# Mutating a minibinder against a DUF4142 domain-containing protein

The starting design was a 64-residue, three-helix minibinder set against a DUF4142 domain-containing protein from Acetobacteraceae. All structures and binding changes here were computed from predicted interfaces, not measured.

Target sequence: MIGAATLLLCACTPDYPKLPPLPAKAAPFSTADAAFLQQANEHDLTEAAMAKLADDHARSSDVKALGARSATDYEAHRKTLASLADKHGLALTDTLMAKDQERVDRLSGLHGRAFDRAYVEAMEREAKSVQPVITTTYTTTKDSDVKAAATAMQKLDQRSISSAYSWLPQLSTRKYGKSAR

Starting binder: MSERQRGRVAQILSEVAEALREQGQAGDLDMAIFILLYWIREAKDEETRKAVRIALEIVRELRQ

Predicted structure:
């Protein structure tokens, strides 16, 4: 039966080039720490990608400034995650997941007040979405580098949430339809 | 995607699953991403690298 033979790949496979050998080190991260690093990397990529749009798309100079600072800080945090993985001979992806790229693409279609509101909302929503994994990691990890990365991410995301709290009321849609110009 | 590439992607996914099982991390998709990225960096031929990239995207989608 062909289905059963699929599980016996070495008997039925073409002559493929060899995969590189894996390092002798066993798993360098616990399952929980690996999950944090992957989710934190995806979070930093998404926040930075959204923030980079603000320079060209935002109307508010404050939103442009927020985006510039956020892009810088989330990129710097991602570099600390990448360095942590590199200490174990490992790397992190530098491309967005398809769902996150779709979200960034939709945001990139907006300009002016519509962009300002959508970006600040998306930044807040993204920062809130990772709070459970930050809390779990901060309280349970036995890796001091992972704990430091989670602590830094918490501070950065709390700033994003506080910024949204300050600006969203001022960015609300008004009944005068021309305010988005 | 060719039949050869499709078969290679299936083999790569099977090999990452075996590596995880040997490490006591069966089903750890987050660790699977680390392994697949390692293979992309270390591969010496483009056929392998391309197939590992496809496997990587499959695993990333499974995590959702």
């Amino acid at each position: 039966m062909i289905g059963a033979a699929t599980l016996l790949l070495c008997a039925c496979t073409p002559d493929y080039p060899k995969l590189p050998p894996l390092p002798a080190k066993a798993a360098p991260f616990s399952t929980a720490d690996a999950a944090f690093l992957q989710q934190a990397n995806e979070h930093d990529l998404t926040e930075a990608a959204m923030a980079k749009l603000a320079d060209d798309h935002a109307r508010s100079s404050d939103v442009k400034a927020l985006g510039a600072r956020s892009a810088t800080d989330y990129e710097a945090h991602r570099k600390t995650l990448a360095s942590l993985a590199d200490k174990h001979g490992l790397a992190l992806t530098d491309t967005l997941m398809a769902k996150d790229q779709e979200r960034v693409d939709r945001l990139s279609g907006l300009h002016g007040r519509a962009f300002d509101r959508a970006y600040v909302e998306a930044m807040e929503r993204e920062a809130k979405s990772v709070q459970p994994v930050i809390t779990t990691t901060y309280t349970t990890t036995k890796d001091s580098d992972v704990k430091a990365a989670a602590t830094a991410m918490q501070k950065l995301d709390q700033r994003s949430i506080s910024s949204a709290y300050s600006w969203l009321p001022q960015l609300s849609t008004r009944k005068y339809g021309k305010s988005a110009r | 995607m060719s039949e050869r590439q499709r078969g290679r992607v299936a083999q790569i996914l099977s090999e990452v699953a075996e590596a995880l099982r040997e490490q006591g991390q069966a089903g750890d998709l987050d660790m699977a991403i680390f392994i697949l990225l390692y293979w992309i960096r270390e591969a010496k031929d483009e056929e392998t690298r391309k197939a590992v990239r496809i496997a990587l995207e499959i695993v990333r989608e499974l995590r959702q």

Binder helix 1 lay along an extended target loop around Tyr16 and Leu19. Helix 2 formed the middle of the interface, with Trp39 against that loop and Phe34 in a largely hydrophobic patch. From helix 3, Arg60 reached target Thr95 and Met97.

Each trial mutated the best binder so far, called the template, and was ranked against it.

## Trial 1: Leu56 to His and Arg60 to Met

Leu56 to His with Arg60 to Met ranked far lower. Leu56 had grazed target Thr93, while Arg60 had hydrogen-bonded to target Thr95 and rested against Met97. The variant had no reliable pose, and neither mutation could be blamed separately.

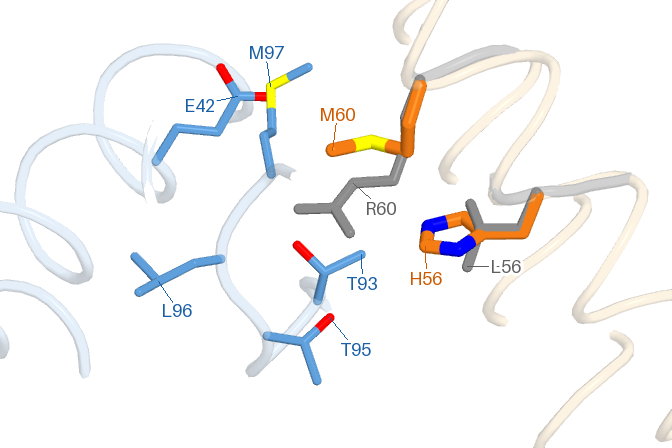
Leu56 to His and Arg60 to Met overlaid on the earlier pose, with old side chains gray, new ones orange, and target residues, including Thr93, Thr95 and Met97, blue. The close-ups each come from a single predicted structure, whose polar contacts are dashed; only those that persist from model to model count as bonds in the text.

## Trial 2: Leu56 to Tyr

Mutating Leu56 to Tyr sent the design far down the ranking. The tyrosine gained a hydrogen bond to target Glu42, but binder Leu37 lost its packing against target Leu92. A new polar contact may have been poor compensation for disturbed hydrophobic packing.

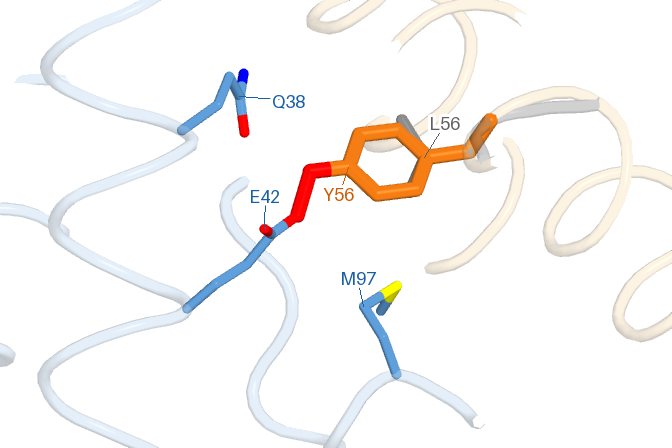
Leu56 to Tyr near target Gln38, Glu42 and Met97, with the old binder overlaid on the new pose.

## Trial 3: Gly7 to Ala

Gly7 to Ala ranked much lower than the template. Both residues only brushed target Tyr16 from helix 1, so the contacts did not explain the drop.

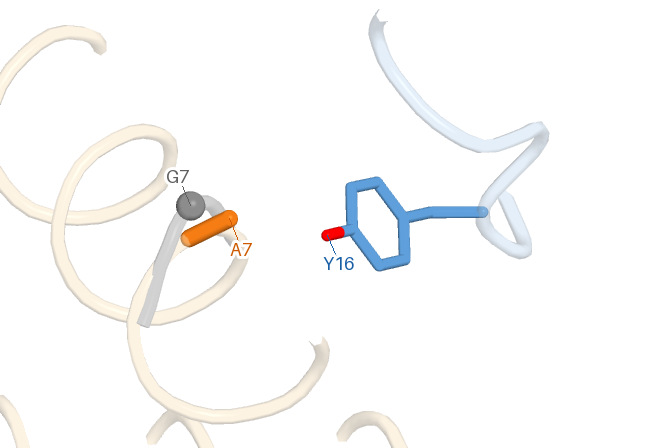
Gly7 to Ala beside target Tyr16.

## Trial 4: Ile33 to Val and Phe34 to Ser

Together, Ile33 to Val and Phe34 to Ser ranked far lower. Ile33 had touched target Gln38, and Phe34 had nestled among target Phe29, Ala34, Leu37, Gln38, Leu90 and Leu92. The variant could not be placed confidently. Small, polar serine probably left that patch unfilled, though this trial did not isolate it.

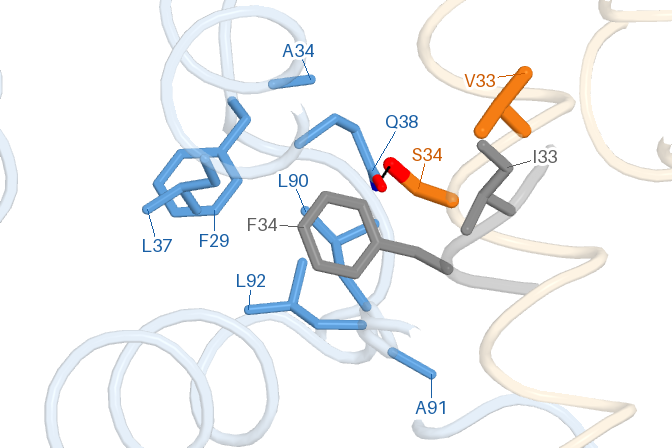
Ile33 to Val and Phe34 to Ser near target Phe29, Gln38, Leu90 and Leu92.

## Trial 5: Arg60 to Glu

The charge reversal Arg60 to Glu ranked far lower, with no dependable pose. Glutamate cannot donate hydrogen bonds as arginine had to target Thr95, and its negative charge may have been unwelcome near target Met97 and Glu42.

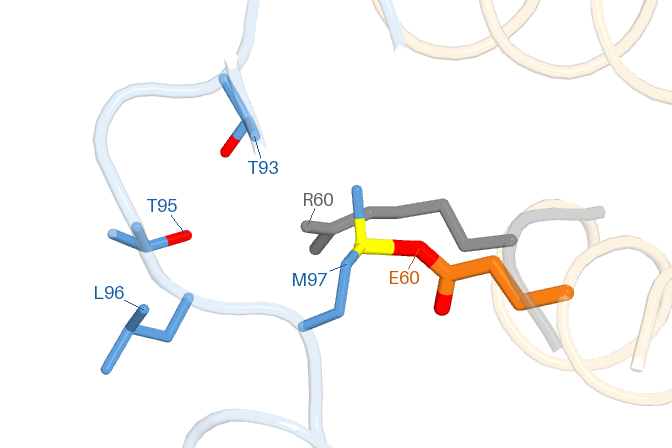
Arg60 to Glu beside target Thr95 and Met97.

## Trial 6: Asp30 to Val and Ile33 to Phe

Combining Asp30 to Val with Ile33 to Phe lowered the rank sharply. Asp30 had packed against target Ala34, Ala35 and Gln38, its backbone hydrogen-bonding to Gln38; valine kept only Ala35. Phe33 retained target Gln38 and reached Met97, but the pose shifted and binder Arg4 lost its hold on target Tyr16. Either mutation could have been responsible.

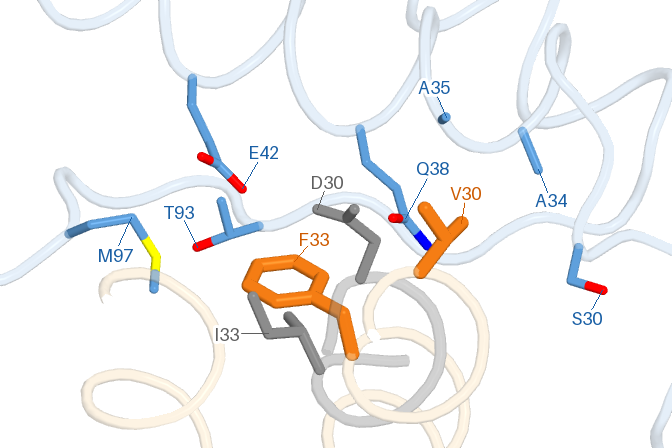
Asp30 to Val and Ile33 to Phe near target Ala35, Gln38 and Met97.

## Trial 7: Phe34 to His

With Phe34 to His, the design ranked far lower and its placement became uncertain. Histidine kept a ring, but a smaller, more polar one. The patch around target Phe29, Leu90 and Leu92 therefore seemed to need hydrophobic bulk.

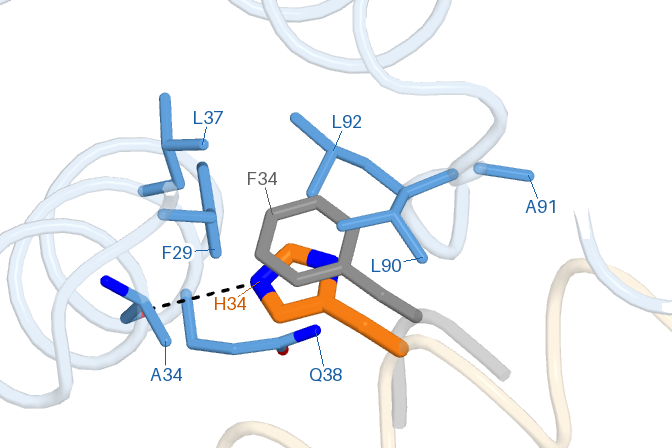
Phe34 to His among target Phe29, Leu90 and Leu92.

## Trial 8: Trp39 to Glu

Trp39 to Glu ranked much lower. Tryptophan had covered target Leu19, Pro20 and Leu22 and hydrogen-bonded to the Pro20 backbone. Glutamate offers neither the broad nonpolar face nor the ring NH, which may explain why no clear pose emerged.

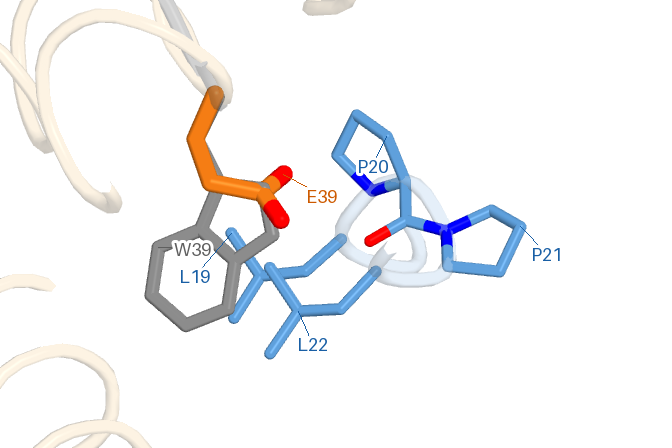
Trp39 to Glu overlaid on the earlier pose, beside target Leu19, Pro20 and Leu22.

## Trial 9: Asp30 to Tyr

A far lower rank followed Asp30 to Tyr, and the pose was unresolved. Aspartate had sat against the target helix at Ala34, Ala35 and Gln38, where a large ring may not have fitted.

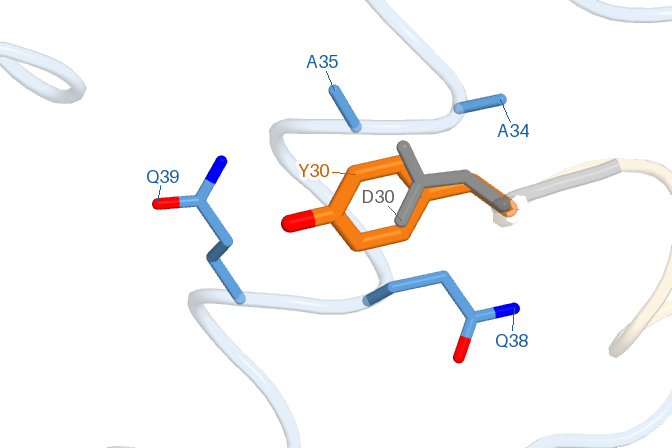
Asp30 to Tyr overlaid on the earlier pose, near target Ala34, Ala35 and Gln38.

## Trial 10: Gln11 to Met

Gln11 to Met ranked far lower and gave no trustworthy pose. Glutamine had leaned on target Tyr16 from helix 1. Methionine could plausibly do the same, so the cause remained unclear.

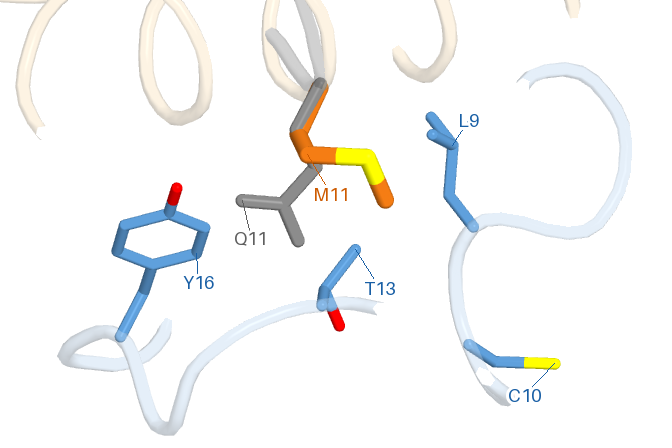
Gln11 to Met overlaid on the earlier pose, near target Thr13 and Tyr16.

## Trial 11: Arg8 to Tyr and Asp30 to Leu

The pair Arg8 to Tyr and Asp30 to Leu ranked much lower, without a settled pose. Arg8 had packed against target Tyr16 and Leu19 and hydrogen-bonded to the Pro17 backbone, a reach that rigid tyrosine might not match. Leucine also added bulk beside the target helix, leaving two possible causes.

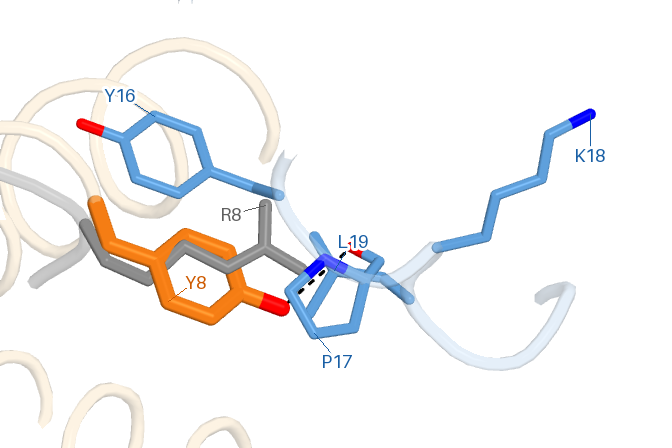
Arg8 to Tyr beside target Tyr16, Pro17 and Leu19.

## Trial 12: Gly7 to Ser and Arg60 to Lys

Gly7 to Ser plus Arg60 to Lys ranked far lower, and placement was unreliable. Serine added a polar group near target Tyr16. Lysine kept the charge near target Thr95 but lacked arginine's flat, branched tip. Their effects could not be separated.

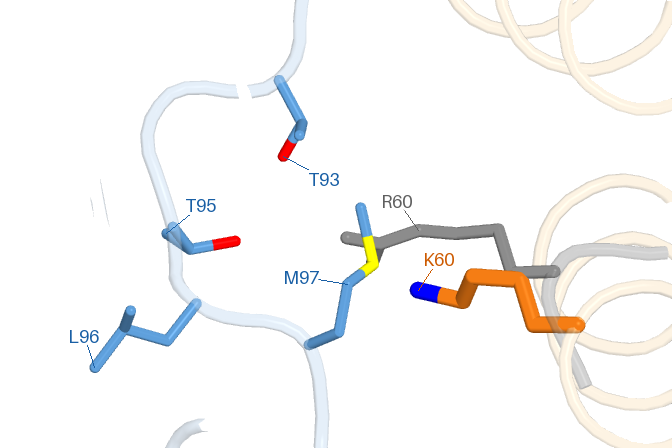
Arg60 to Lys beside target Thr95 and Met97.

## Trial 13: Tyr38 to Leu and Arg60 to Lys

The rank fell steeply with Tyr38 to Leu and Arg60 to Lys, and no convincing pose appeared. Binder Tyr38 had lain against target Leu22 and Pro23. Aromatic rings pack well on proline, so losing one may have hurt, but so may the lysine.

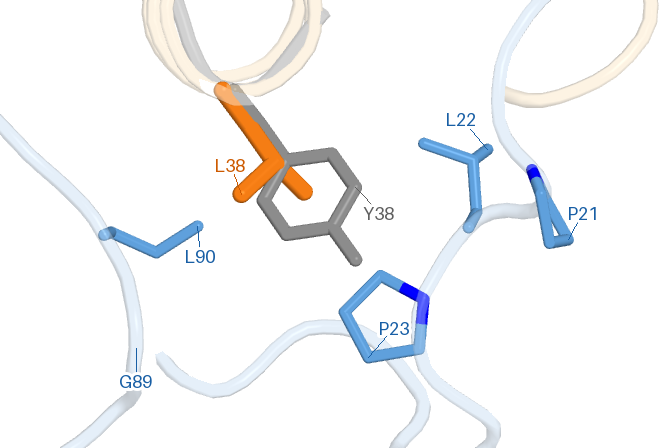
Tyr38 to Leu overlaid on the earlier pose, near target Leu22 and Pro23.

## Trial 14: Gly7 to Ser and Leu37 to Lys

Gly7 to Ser with Leu37 to Lys ranked far lower, leaving the pose in doubt. Binder Leu37 had packed against target Leu92 and Thr93, where burying a charge could be costly. The serine may also have contributed.

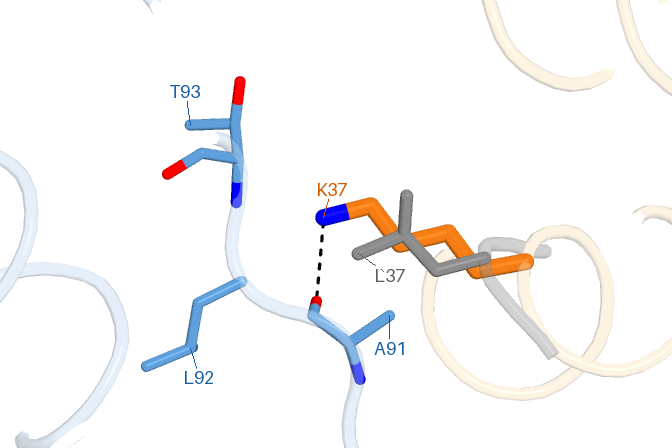
Leu37 to Lys beside target Ala91, Leu92 and Thr93.

## Trial 15: Ile33 to Val

Ile33 to Val ranked higher and replaced the starting design as the template. Valine, one carbon smaller, still touched target Gln38, and binder Tyr38 gained packing against target Leu90. The trim may have let helix 2 settle better, and it pointed to Phe34 to Ser as the problem in trial 4.

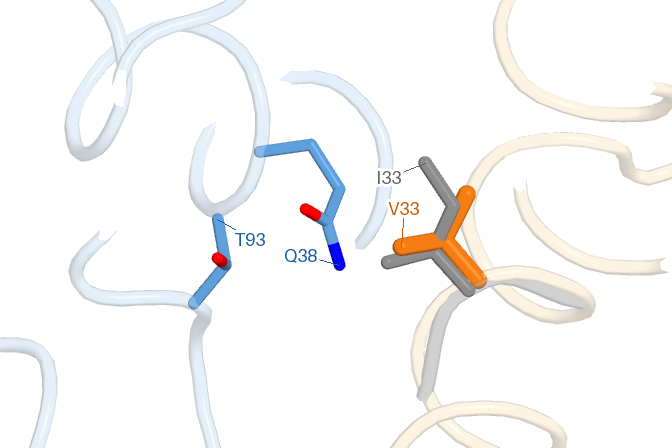
Ile33 to Val near target Gln38 and Thr93.

## Trial 16: Leu37 to Glu

Leu37 to Glu ranked far lower than the Val33 template and yielded no firm pose. Losing leucine's packing against target Leu92 and Thr93 was a likely cause; as with lysine, a charge seemed ill suited here.

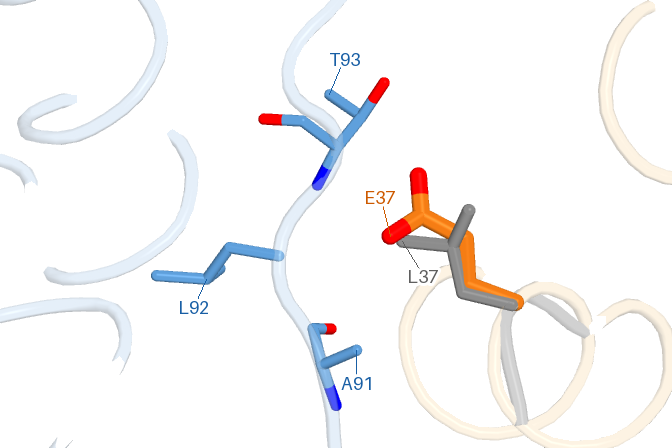
Leu37 to Glu overlaid on the earlier pose, beside target Leu92 and Thr93.

## Trial 17: Gly7 to Leu and Arg60 to Phe

Gly7 to Leu with Arg60 to Phe ranked higher, and both joined the template. Leu7 only skimmed target Pro14 and Tyr16. Arg60 had by now retained just its packing on target Met97, whereas Phe60 also reached target Gln38 and Gln39.

The pose shifted: binder Asp30 and Met31 gained packing on target Thr31, while binder Gln25 and Asp28 lost hydrogen bonds. The ring's broader packing was a plausible benefit, but neither mutation was tested alone.

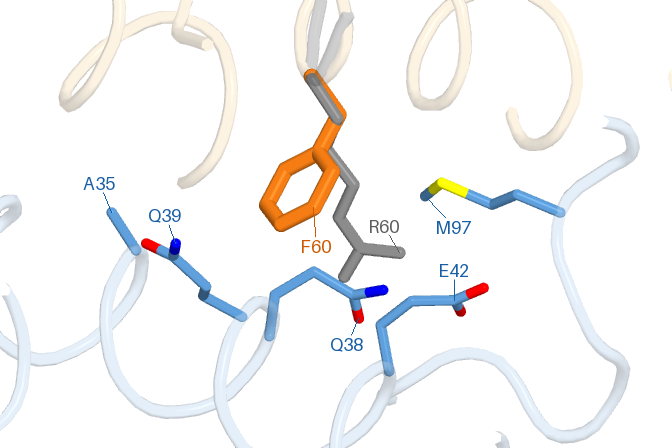
Arg60 to Phe near target Gln38, Gln39 and Met97, with the old binder overlaid on the new pose.

## Trial 18: Leu37 to Glu and Ile40 to Val

Adding Leu37 to Glu and Ile40 to Val gave a far lower rank and no credible pose. In the template, binder Leu37 had packed against target Ala34, Gln38, Leu90 and Leu92, and binder Ile40 against target Ala91. Trial 16 made glutamate the likelier cause, though valine's share was unknown.

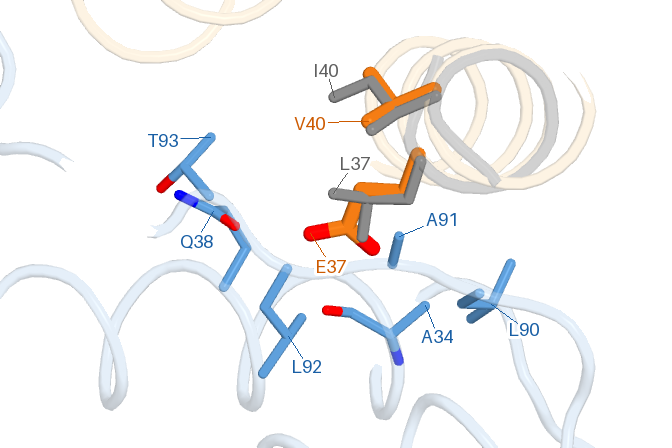
Leu37 to Glu and Ile40 to Val overlaid on the earlier pose, near target Leu90, Ala91 and Leu92.

## The design carrying Gly7 to Leu, Ile33 to Val and Arg60 to Phe

The best design came from trial 17. It ranked far higher than the start, with a confidently predicted interface.

Final binder: MSERQRLRVAQILSEVAEALREQGQAGDLDMAVFILLYWIREAKDEETRKAVRIALEIVFELRQ

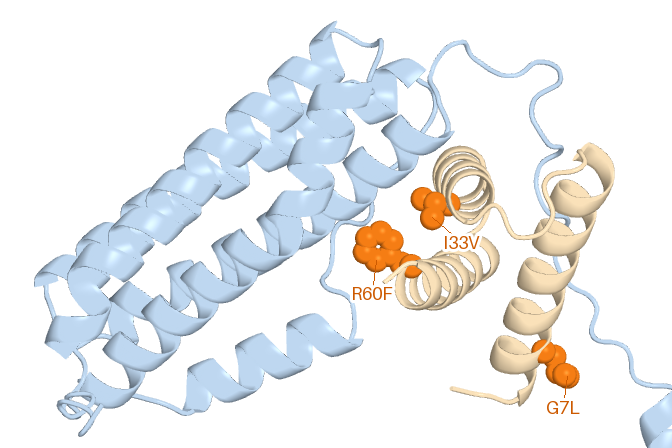
The final complex, with the target pale blue, the binder pale orange, and Leu7, Val33 and Phe60 as orange spheres.

## What this target wants from a binder

The predictions favored a hydrophobic face on binder helix 2: Phe34 and Leu37 against the patch around target Ala34 and Leu90, and aromatic Tyr38 and Trp39 along the target's proline-rich loop. Binder Arg4 and Arg8 supplied hydrogen bonds to that loop's backbone.

Beside the target helix, the predictions preferred compact binder residues, Asp30 and Val33. They also favored Phe60 near target Met97, at least when paired with Leu7.

They disfavored polar replacements at binder position 34, charges at 37, glutamate at 39 or 60, and tyrosine at 30 or 56. Alanine at 7 and methionine at 11 also fared badly, so a lightly engaged position was not necessarily safe to mutate.